# Fitting a nanobody to a lipocalin-like protein

An isoleucine juts from a strand of our target, a greasy side chain in a site rich in threonines, serines and acidic residues. The target is a lipocalin-like domain-containing protein from Flavobacteriaceae, and the binder is a nanobody. All structures and binding outcomes here are computed, not measured.

Target sequence: MKKLLLLLTISLTMSCNDSKYAEAIVGEWECVSWIDTASSKEKCNNNAYFSFKKDMTYTSKVGAQETNGIYKIVDGVLYSTPKDKLEIAVEINTLNADTLSFTMSRSGNEEILTLIKKK

Starting nanobody: EVQLVESGGGLVQAGGSLRLSCAASGSVSSIIIMGWYRQAPGKQRVVVASITSDGDAAYSNSVKGRFTISRDNAKNTVYLQMNSLKPEDTAVYYCWLILRKYTRYWGQGTQVTVSS

Folding the sequences together gives this model.
């Protein structure tokens, strides 16, 4: 029972990594790999991009579907809230100056998206 | 220009192992991601695995737990260790990479044949 208190304090102290991720994610990103792990299909076919702004807003385009909303990063998880929709959480696998990769769950299937920052 | 050369394919019995290698040469600069696709006879080319320059690996579910991708950044080489091979893994395996400038390159492919 006493171990639960330790877990809570660890959660609260991980904000420094979130600050680095919040700075690095700002910019525009193009899809270079999008794996549906169940079917092995590459879905990065016809342009998918994401634009994250300093004001915590984002836009994305996947095929013909455009989305905008707000985002935050907490404990290595990217939370995005599309306008008029529920919050979506995705785990960040890699985020550095030129590469963003994250794992999404869609209908029970894992999808892994890798993007490169635009020049 | 970048050239990719795959090696390590061949014929193996089910349950066996193979290790594929793919070396990049030429005007190689900053390689963002390297990976492997495969194409079985009469089927579409599908993703097997990929790995970022930071070493973060991704796998299709059909190979997860059996295949391991790795890379040697100093040699610009990607490897695919294939264990517990099944007849369904029979395919031509292609390596690929993406440079920072969005240029994608593919190798010529190496045949892997798994007999029952």
């Amino acid at each position: 029972m006493k171990k639960l208190l330790l877990l809570l304090t660890i959660s609260l102290t991980m904000s420094c990594n979130d600050s680095k991720y919040a700075e690095a994610i700002v910019g525009e990103w193009e899809c270079v790999s999008w794996i549906d792990t169940a079917s092995s299909k590459e879905k990065c076919n016809n342009n998918a991009y994401f634009s994250f702004k300093k004001d915590m807003t984002y836009t994305s385009k996947v095929g013909a579907q455009e989305t905008n909303g707000i985002y935050k990063i907490v404990d290595g998880v990217l939370y995005s809230t599309p306008k008029d929709k529920l919050e979506i959480a995705v785990e960040i696998n890699t985020l550095n100056a030129d590469t963003l990769s994250f794992t999404m769950s869609r209908s029970g299937n894992e999808e892994i998206l890798t993007l490169i920052k635009k020049k | 220009e970048v050239q990719l050369v795959e090696s390590g394919g061949g014929l193996v019995q089910a349950g066996g192992s193979l290790r594929l290698s793919c070396a990049a040469s030429g005007s190689v600069s900053s390689i963002i991601i390297m990976g492997w696709y495969r194409q079985a006879p009469g089927k579409q080319r599908v993703v097997v695995a990929s790995i970022t320059s930071d070493g973060d690996a991704a796998y299709s579910n059909s190979v997860k737990g059996r295949f391991t991708i790795s890379r040697d950044n100093a040699k610009n080489t990607v490897y695919l260790q294939m264990n517990s091979l099944k007849p369904e893994d029979t395919a031509v395996y292609y390596c690929w990479l993406i440079l920072r400038k969005y240029t994608r390159y593919w190798g010529q492919g190496t045949q892997v044949t798994v007999s029952s």

Numbering runs sequentially along each chain rather than by an antibody scheme, which makes that isoleucine Ile112. Each trial mutates the incumbent, the best design so far, and is judged against it.

## Trial 1: Asp54Tyr, Asp56Pro and Arg100Ala

Asp54Tyr and Asp56Pro in CDR2, with Arg100Ala in CDR3, leave computed binding about level, so the starting design stays. Position 54 loses its hydrogen bond to target Asn96, position 100 loses its salt bridge to target Asp98, and the proline still rests against target Asn93. A new backbone hydrogen bond from binder Gly55 to target Thr94 may partly compensate.

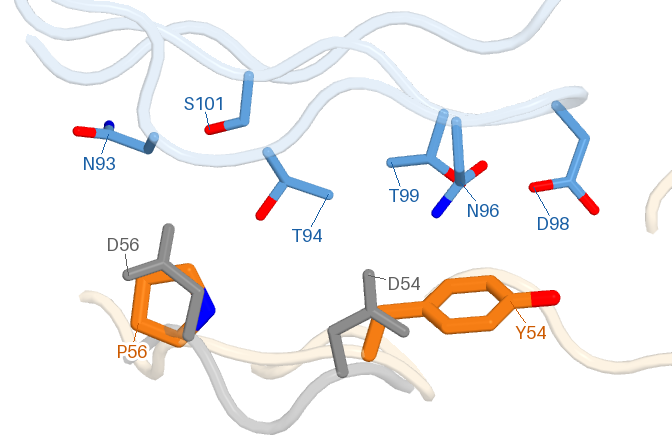
Asp56Pro and Asp54Tyr, with old side chains in gray, new ones in orange, and target residues including Asn93, Thr94 and Asn96 in blue. Dashes in these pictures mark polar contacts in a single prediction; some don't hold up in repeat predictions, and the text doesn't count them.

## Trial 2: Ala58Ser

With Ala58Ser in CDR2, computed binding goes down, and the mutation is dropped. The alanine sits against target Ile112, whereas the serine variant cannot be placed reliably on the target. A hydroxyl may be unwelcome beside that hydrocarbon side chain, which offers it no hydrogen bond.

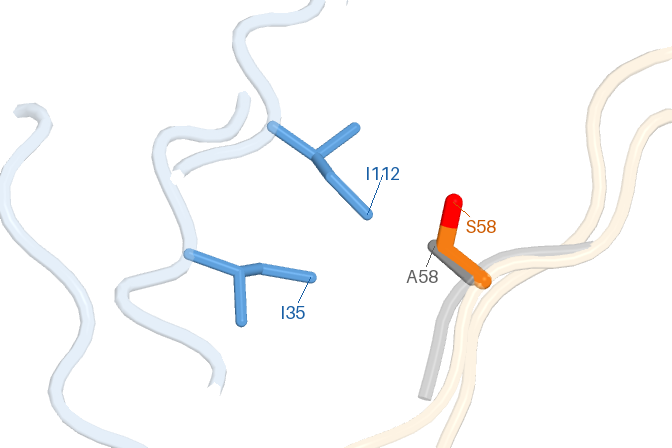
Ala58Ser with target Ile35 and Ile112.

## Trial 3: Leu99Asn, Tyr102Trp and Arg104Asn

The CDR3 mutations Leu99Asn, Tyr102Trp and Arg104Asn send computed binding down and are discarded. In the incumbent, Tyr102 lies against target Ile116, Tyr102 and Arg104 hydrogen-bond to the target's backbone, and Leu99 has no lasting contact. The variant has no trustworthy pose, and no single mutation can be blamed.

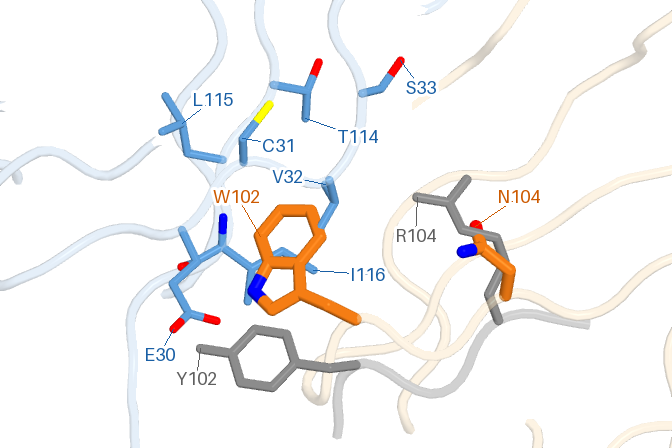
Tyr102Trp and Arg104Asn, overlaid on the earlier design's pose, with target Glu30, Val32 and Ile116.

## Trial 4: Tyr102Lys

With Tyr102Lys in CDR3, computed binding goes up, giving a new incumbent. The tyrosine's hydrogen bonds to the backbone of target Lys117 and Lys118 disappear, but the lysine still touches target Ile116 and adds a salt bridge to target Glu30. Lysine probably suits this spot because its carbon chain can cover a nonpolar patch while its charged tip meets the acid.

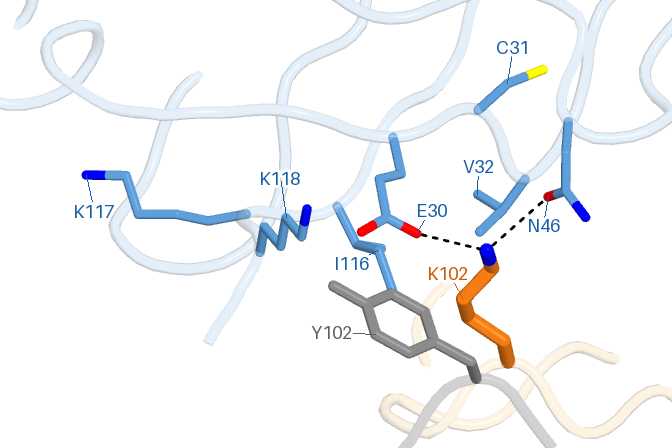
Tyr102Lys with target Glu30, Val32 and Ile116.

## Trial 5: Asp54Glu

Asp54Glu in CDR2 moves computed binding up and is kept. Like the aspartate, the glutamate leans on target Thr94 and hydrogen-bonds to target Asn96. Elsewhere, binder Asn61 picks up a hydrogen bond to target Thr37. Extra reach may ease the fit, but the unchanged local contacts do not explain the gain.

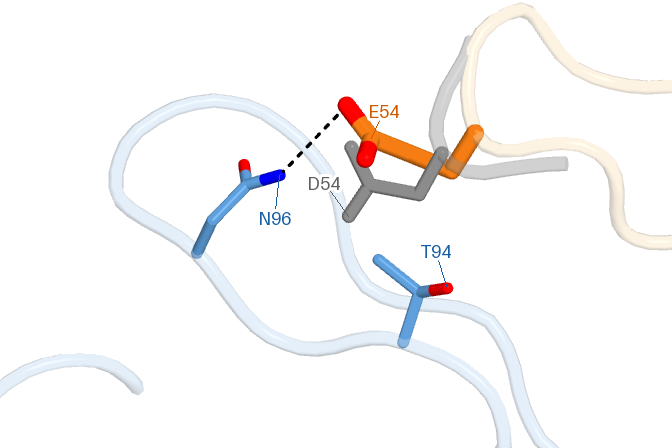
Asp54Glu beside target Thr94 and Asn96.

## Trial 6: Ala57Thr and Leu99Asp

Pairing Ala57Thr in CDR2 with Leu99Asp in CDR3 takes computed binding up, and both carry forward. Neither original residue touches the target consistently. The threonine now only grazes target Ile112, and the aspartate finds no steady partner. Binder Ser60 trades packing for a hydrogen bond with target Ser40, but the cause of the improvement remains unclear.

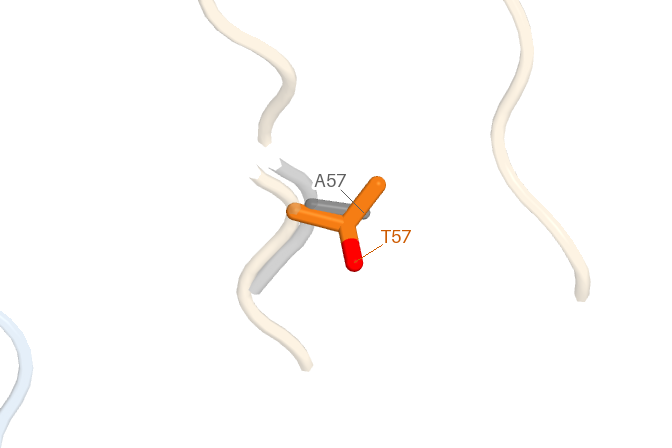
Ala57Thr, with no target residue near enough to draw.

## Trial 7: Ala58Ser and Tyr59Thr

When Ala58Ser joins Tyr59Thr in CDR2, computed binding goes down, and the incumbent holds. Position 58 still meets target Ile112, and position 59 still brushes target Thr37. Serine's result on its own makes it the likelier culprit, perhaps because it puts a polar group against a nonpolar surface.

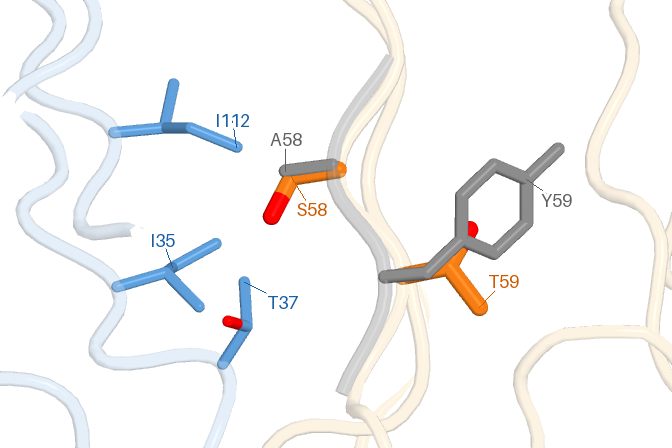
Ala58Ser and Tyr59Thr with target Ile35, Thr37 and Ile112.

## Trial 8: Asp56Glu and Arg100Gly

Asp56Glu in CDR2 and Arg100Gly in CDR3 drive computed binding sharply down, and neither is kept. Position 56 stays against target Asn93 but loses a hydrogen bond to target Thr94. Glycine gives up the arginine's salt bridge to target Asp98 and its hydrogen bond to the backbone of target Lys117.

Alanine at position 100 is tolerated within trial 1, so the missing arginine may not be the whole story. Glycine could loosen the loop, or the glutamate could fit poorly.

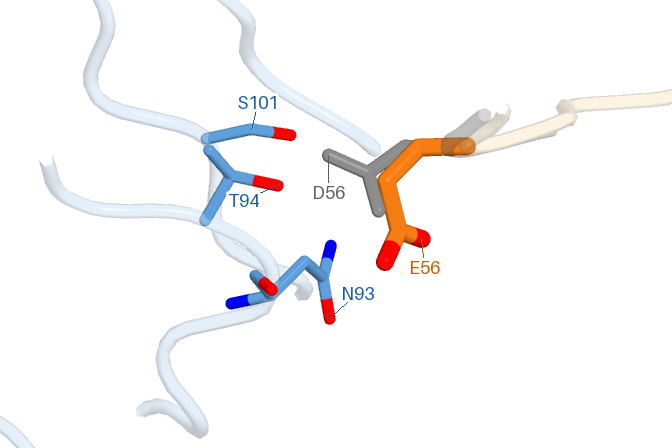
Asp56Glu with target Asn93, Thr94 and Ser101.

## Trial 9: Ile32Val, Asp56Val and Tyr59Thr

With Ile32Val in CDR1 plus Asp56Val and Tyr59Thr in CDR2, computed binding goes up, and the variant becomes the incumbent. Binder Val32 retains the contact with target Ile116, and binder Thr59 still skims target Thr37. Binder Val56 remains against target Asn93 but gives up the hydrogen bond to Thr94.

Binder Ala58 now also reaches target Ile35. Better nonpolar packing, or less charge to bury, could explain the gain, though no mutation earns the credit alone.

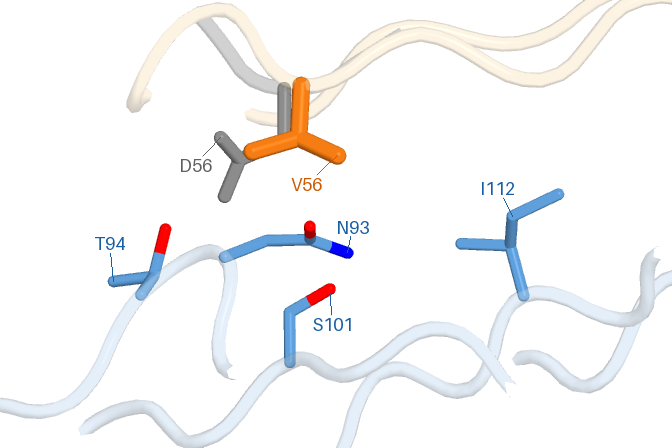
Asp56Val with target Asn93, Thr94 and Ile112.

## Trial 10: Ile98Ala

Ile98Ala in CDR3 makes little difference to computed binding and is not adopted. The isoleucine presses against target Val32, which the alanine hardly reaches. Binder Arg104 gains a hydrogen bond to that valine's backbone, possibly offsetting the lost packing.

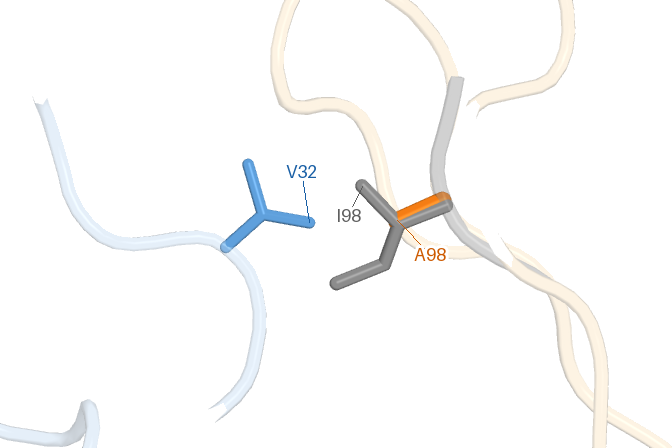
Ile98Ala beside target Val32.

## Trial 11: Thr52Trp

After Thr52Trp in CDR2, computed binding goes down steeply, so threonine stays. The threonine only brushes target Thr114, while the tryptophan lies across target Ile112 and Thr114 and hydrogen-bonds to the latter. These added contacts do not account for the loss. The bulky ring may keep the surrounding interface from seating comfortably.

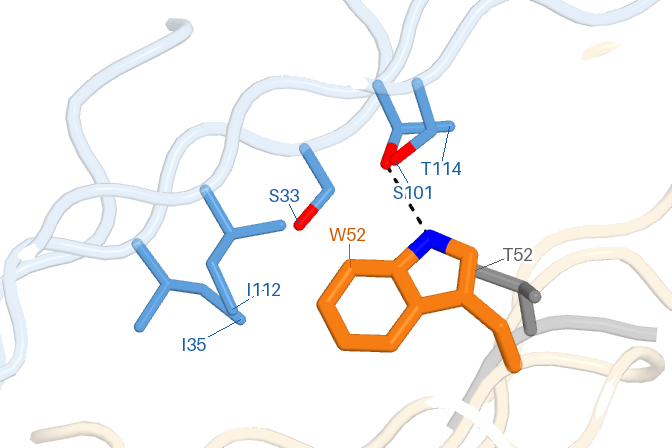
Thr52Trp with target Ile35, Ile112 and Thr114.

## Trial 12: Ile98Val

Ile98Val in CDR3 holds computed binding roughly steady, and the incumbent remains. Valine, one carbon smaller, preserves the contact with target Val32, and binder Arg104 again bonds to the backbone there. Together with the alanine result, this suggests that position 98 needs little bulk.

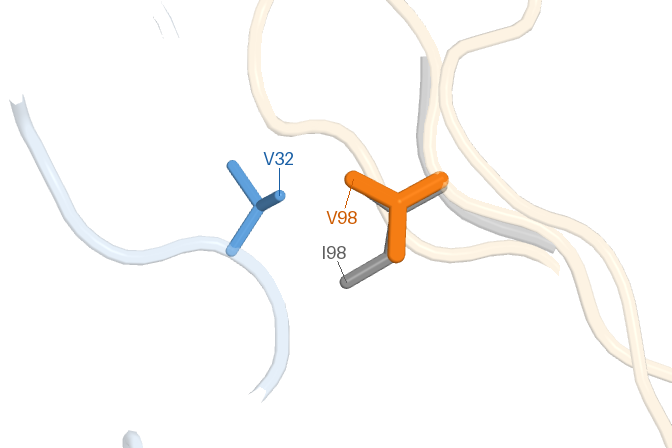
Ile98Val beside target Val32.

## Trial 13: Ala58Asp

Ala58Asp in CDR2 pulls computed binding far down and is rejected. The aspartate touches target Ile35 and Ile112 as the alanine does, and even hydrogen-bonds to the backbone of Ile112. Stripping water from a charged group beside these isoleucines probably costs much more than that bond repays.

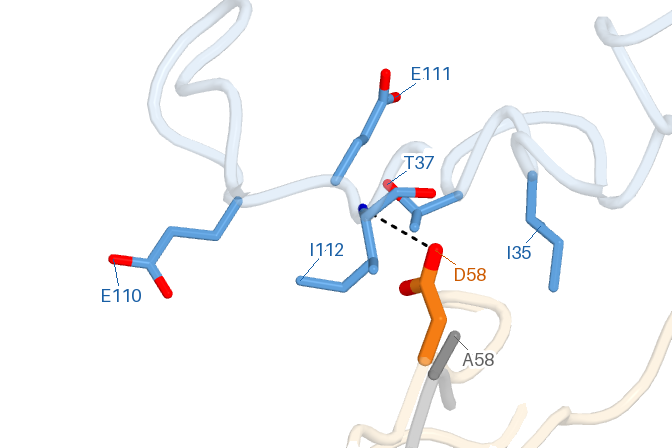
Ala58Asp with target Ile35, Glu110 and Ile112.

## Trial 14: Lys102Asn

With Lys102Asn in CDR3, computed binding is essentially unchanged, and lysine stays. Asparagine loses contact with target Ile116 but still touches target Glu30 and Val32. It replaces the salt bridge with hydrogen bonds to Glu30 and the backbone of target Cys31. A neutral polar partner for the glutamate apparently serves about as well as a charged one.

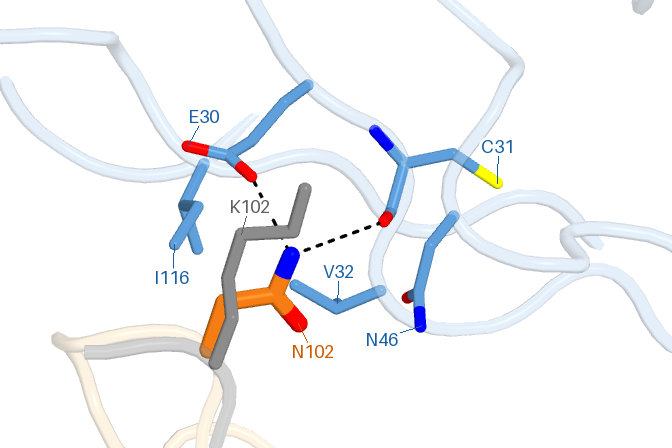
Lys102Asn with target Glu30, Cys31 and Val32.

## Trial 15: Glu54Asp and Ala58Ile

Glu54Asp and Ala58Ile, both in CDR2, bring computed binding down and are set aside. The shorter acid loses contact with target Thr99, though it gains a hydrogen bond to target Thr94. The isoleucine meets target Ile35 and Ile112, just as alanine does. Crowding is possible, but reversing the helpful mutation of trial 5 could explain the decline by itself.

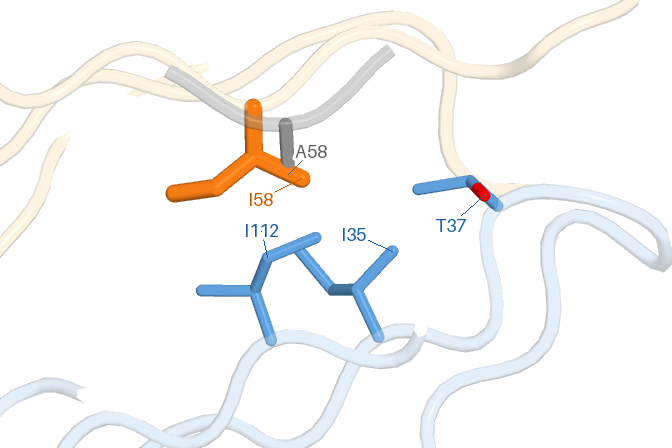
Ala58Ile with target Ile35, Thr37 and Ile112.

## Trial 16: Thr52Lys and Trp96Ile

With Thr52Lys in CDR2 and Trp96Ile in CDR3, computed binding goes down, leaving the incumbent in place. The lysine settles against target Ser101 and Thr114, while position 96 loses its faint touch on target Ser33. Binder Val56 and Ala58 lose contact with target Asn93 and Ile35, respectively. A large residue at position 52 may again disturb the fit, although the pair's effects cannot be separated.

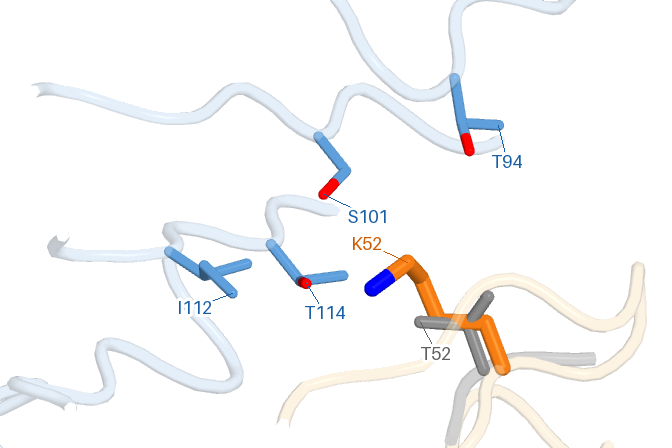
Thr52Lys with target Ser101, Ile112 and Thr114.

## The resulting design

The overall best is the incumbent from trial 9, with computed binding far above that of the start and a confidently predicted interface. It carries Ile32Val, Asp54Glu, Asp56Val, Ala57Thr, Tyr59Thr, Leu99Asp and Tyr102Lys.

Final nanobody: EVQLVESGGGLVQAGGSLRLSCAASGSVSSIVIMGWYRQAPGKQRVVVASITSEGVTATSNSVKGRFTISRDNAKNTVYLQMNSLKPEDTAVYYCWLIDRKKTRYWGQGTQVTVSS

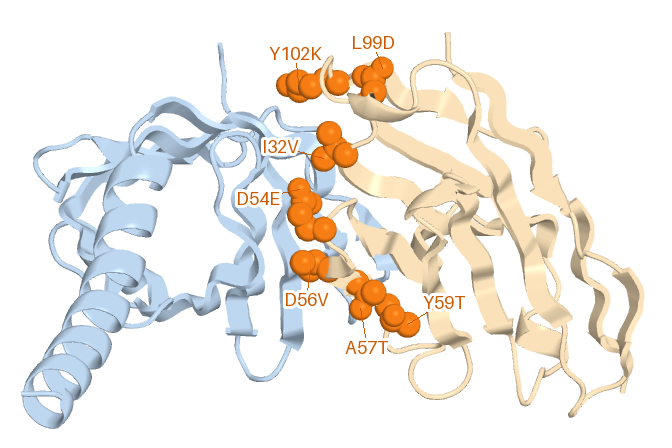
The whole final complex, with the target in pale blue, the binder in pale orange, and side chains that differ from the start as orange spheres.

## What this target wants

The predictions favor a small nonpolar residue, alanine, at binder position 58 against target Ile35 and Ile112. They prefer lysine or asparagine at 102 to engage target Glu30, and glutamate over aspartate at 54 beside target Thr94. Valines at binder positions 32 and 56 fit against target Ile116 and Asn93, though neither is tested alone. Position 98 accepts isoleucine, valine or alanine.

The framework also carries the modelled interface, through residues never mutated here: binder Val46, Val47 and Ser60 meet target Ser40, binder Asn61 hydrogen-bonds to target Thr37, and binder Lys64 pairs with target Glu110.

The predictions argue against serine and especially aspartate at binder position 58, against combining Asp56Glu with Arg100Gly, and against tryptophan, and possibly other large side chains, at 52. There they favor the compact threonine, even though it makes less contact.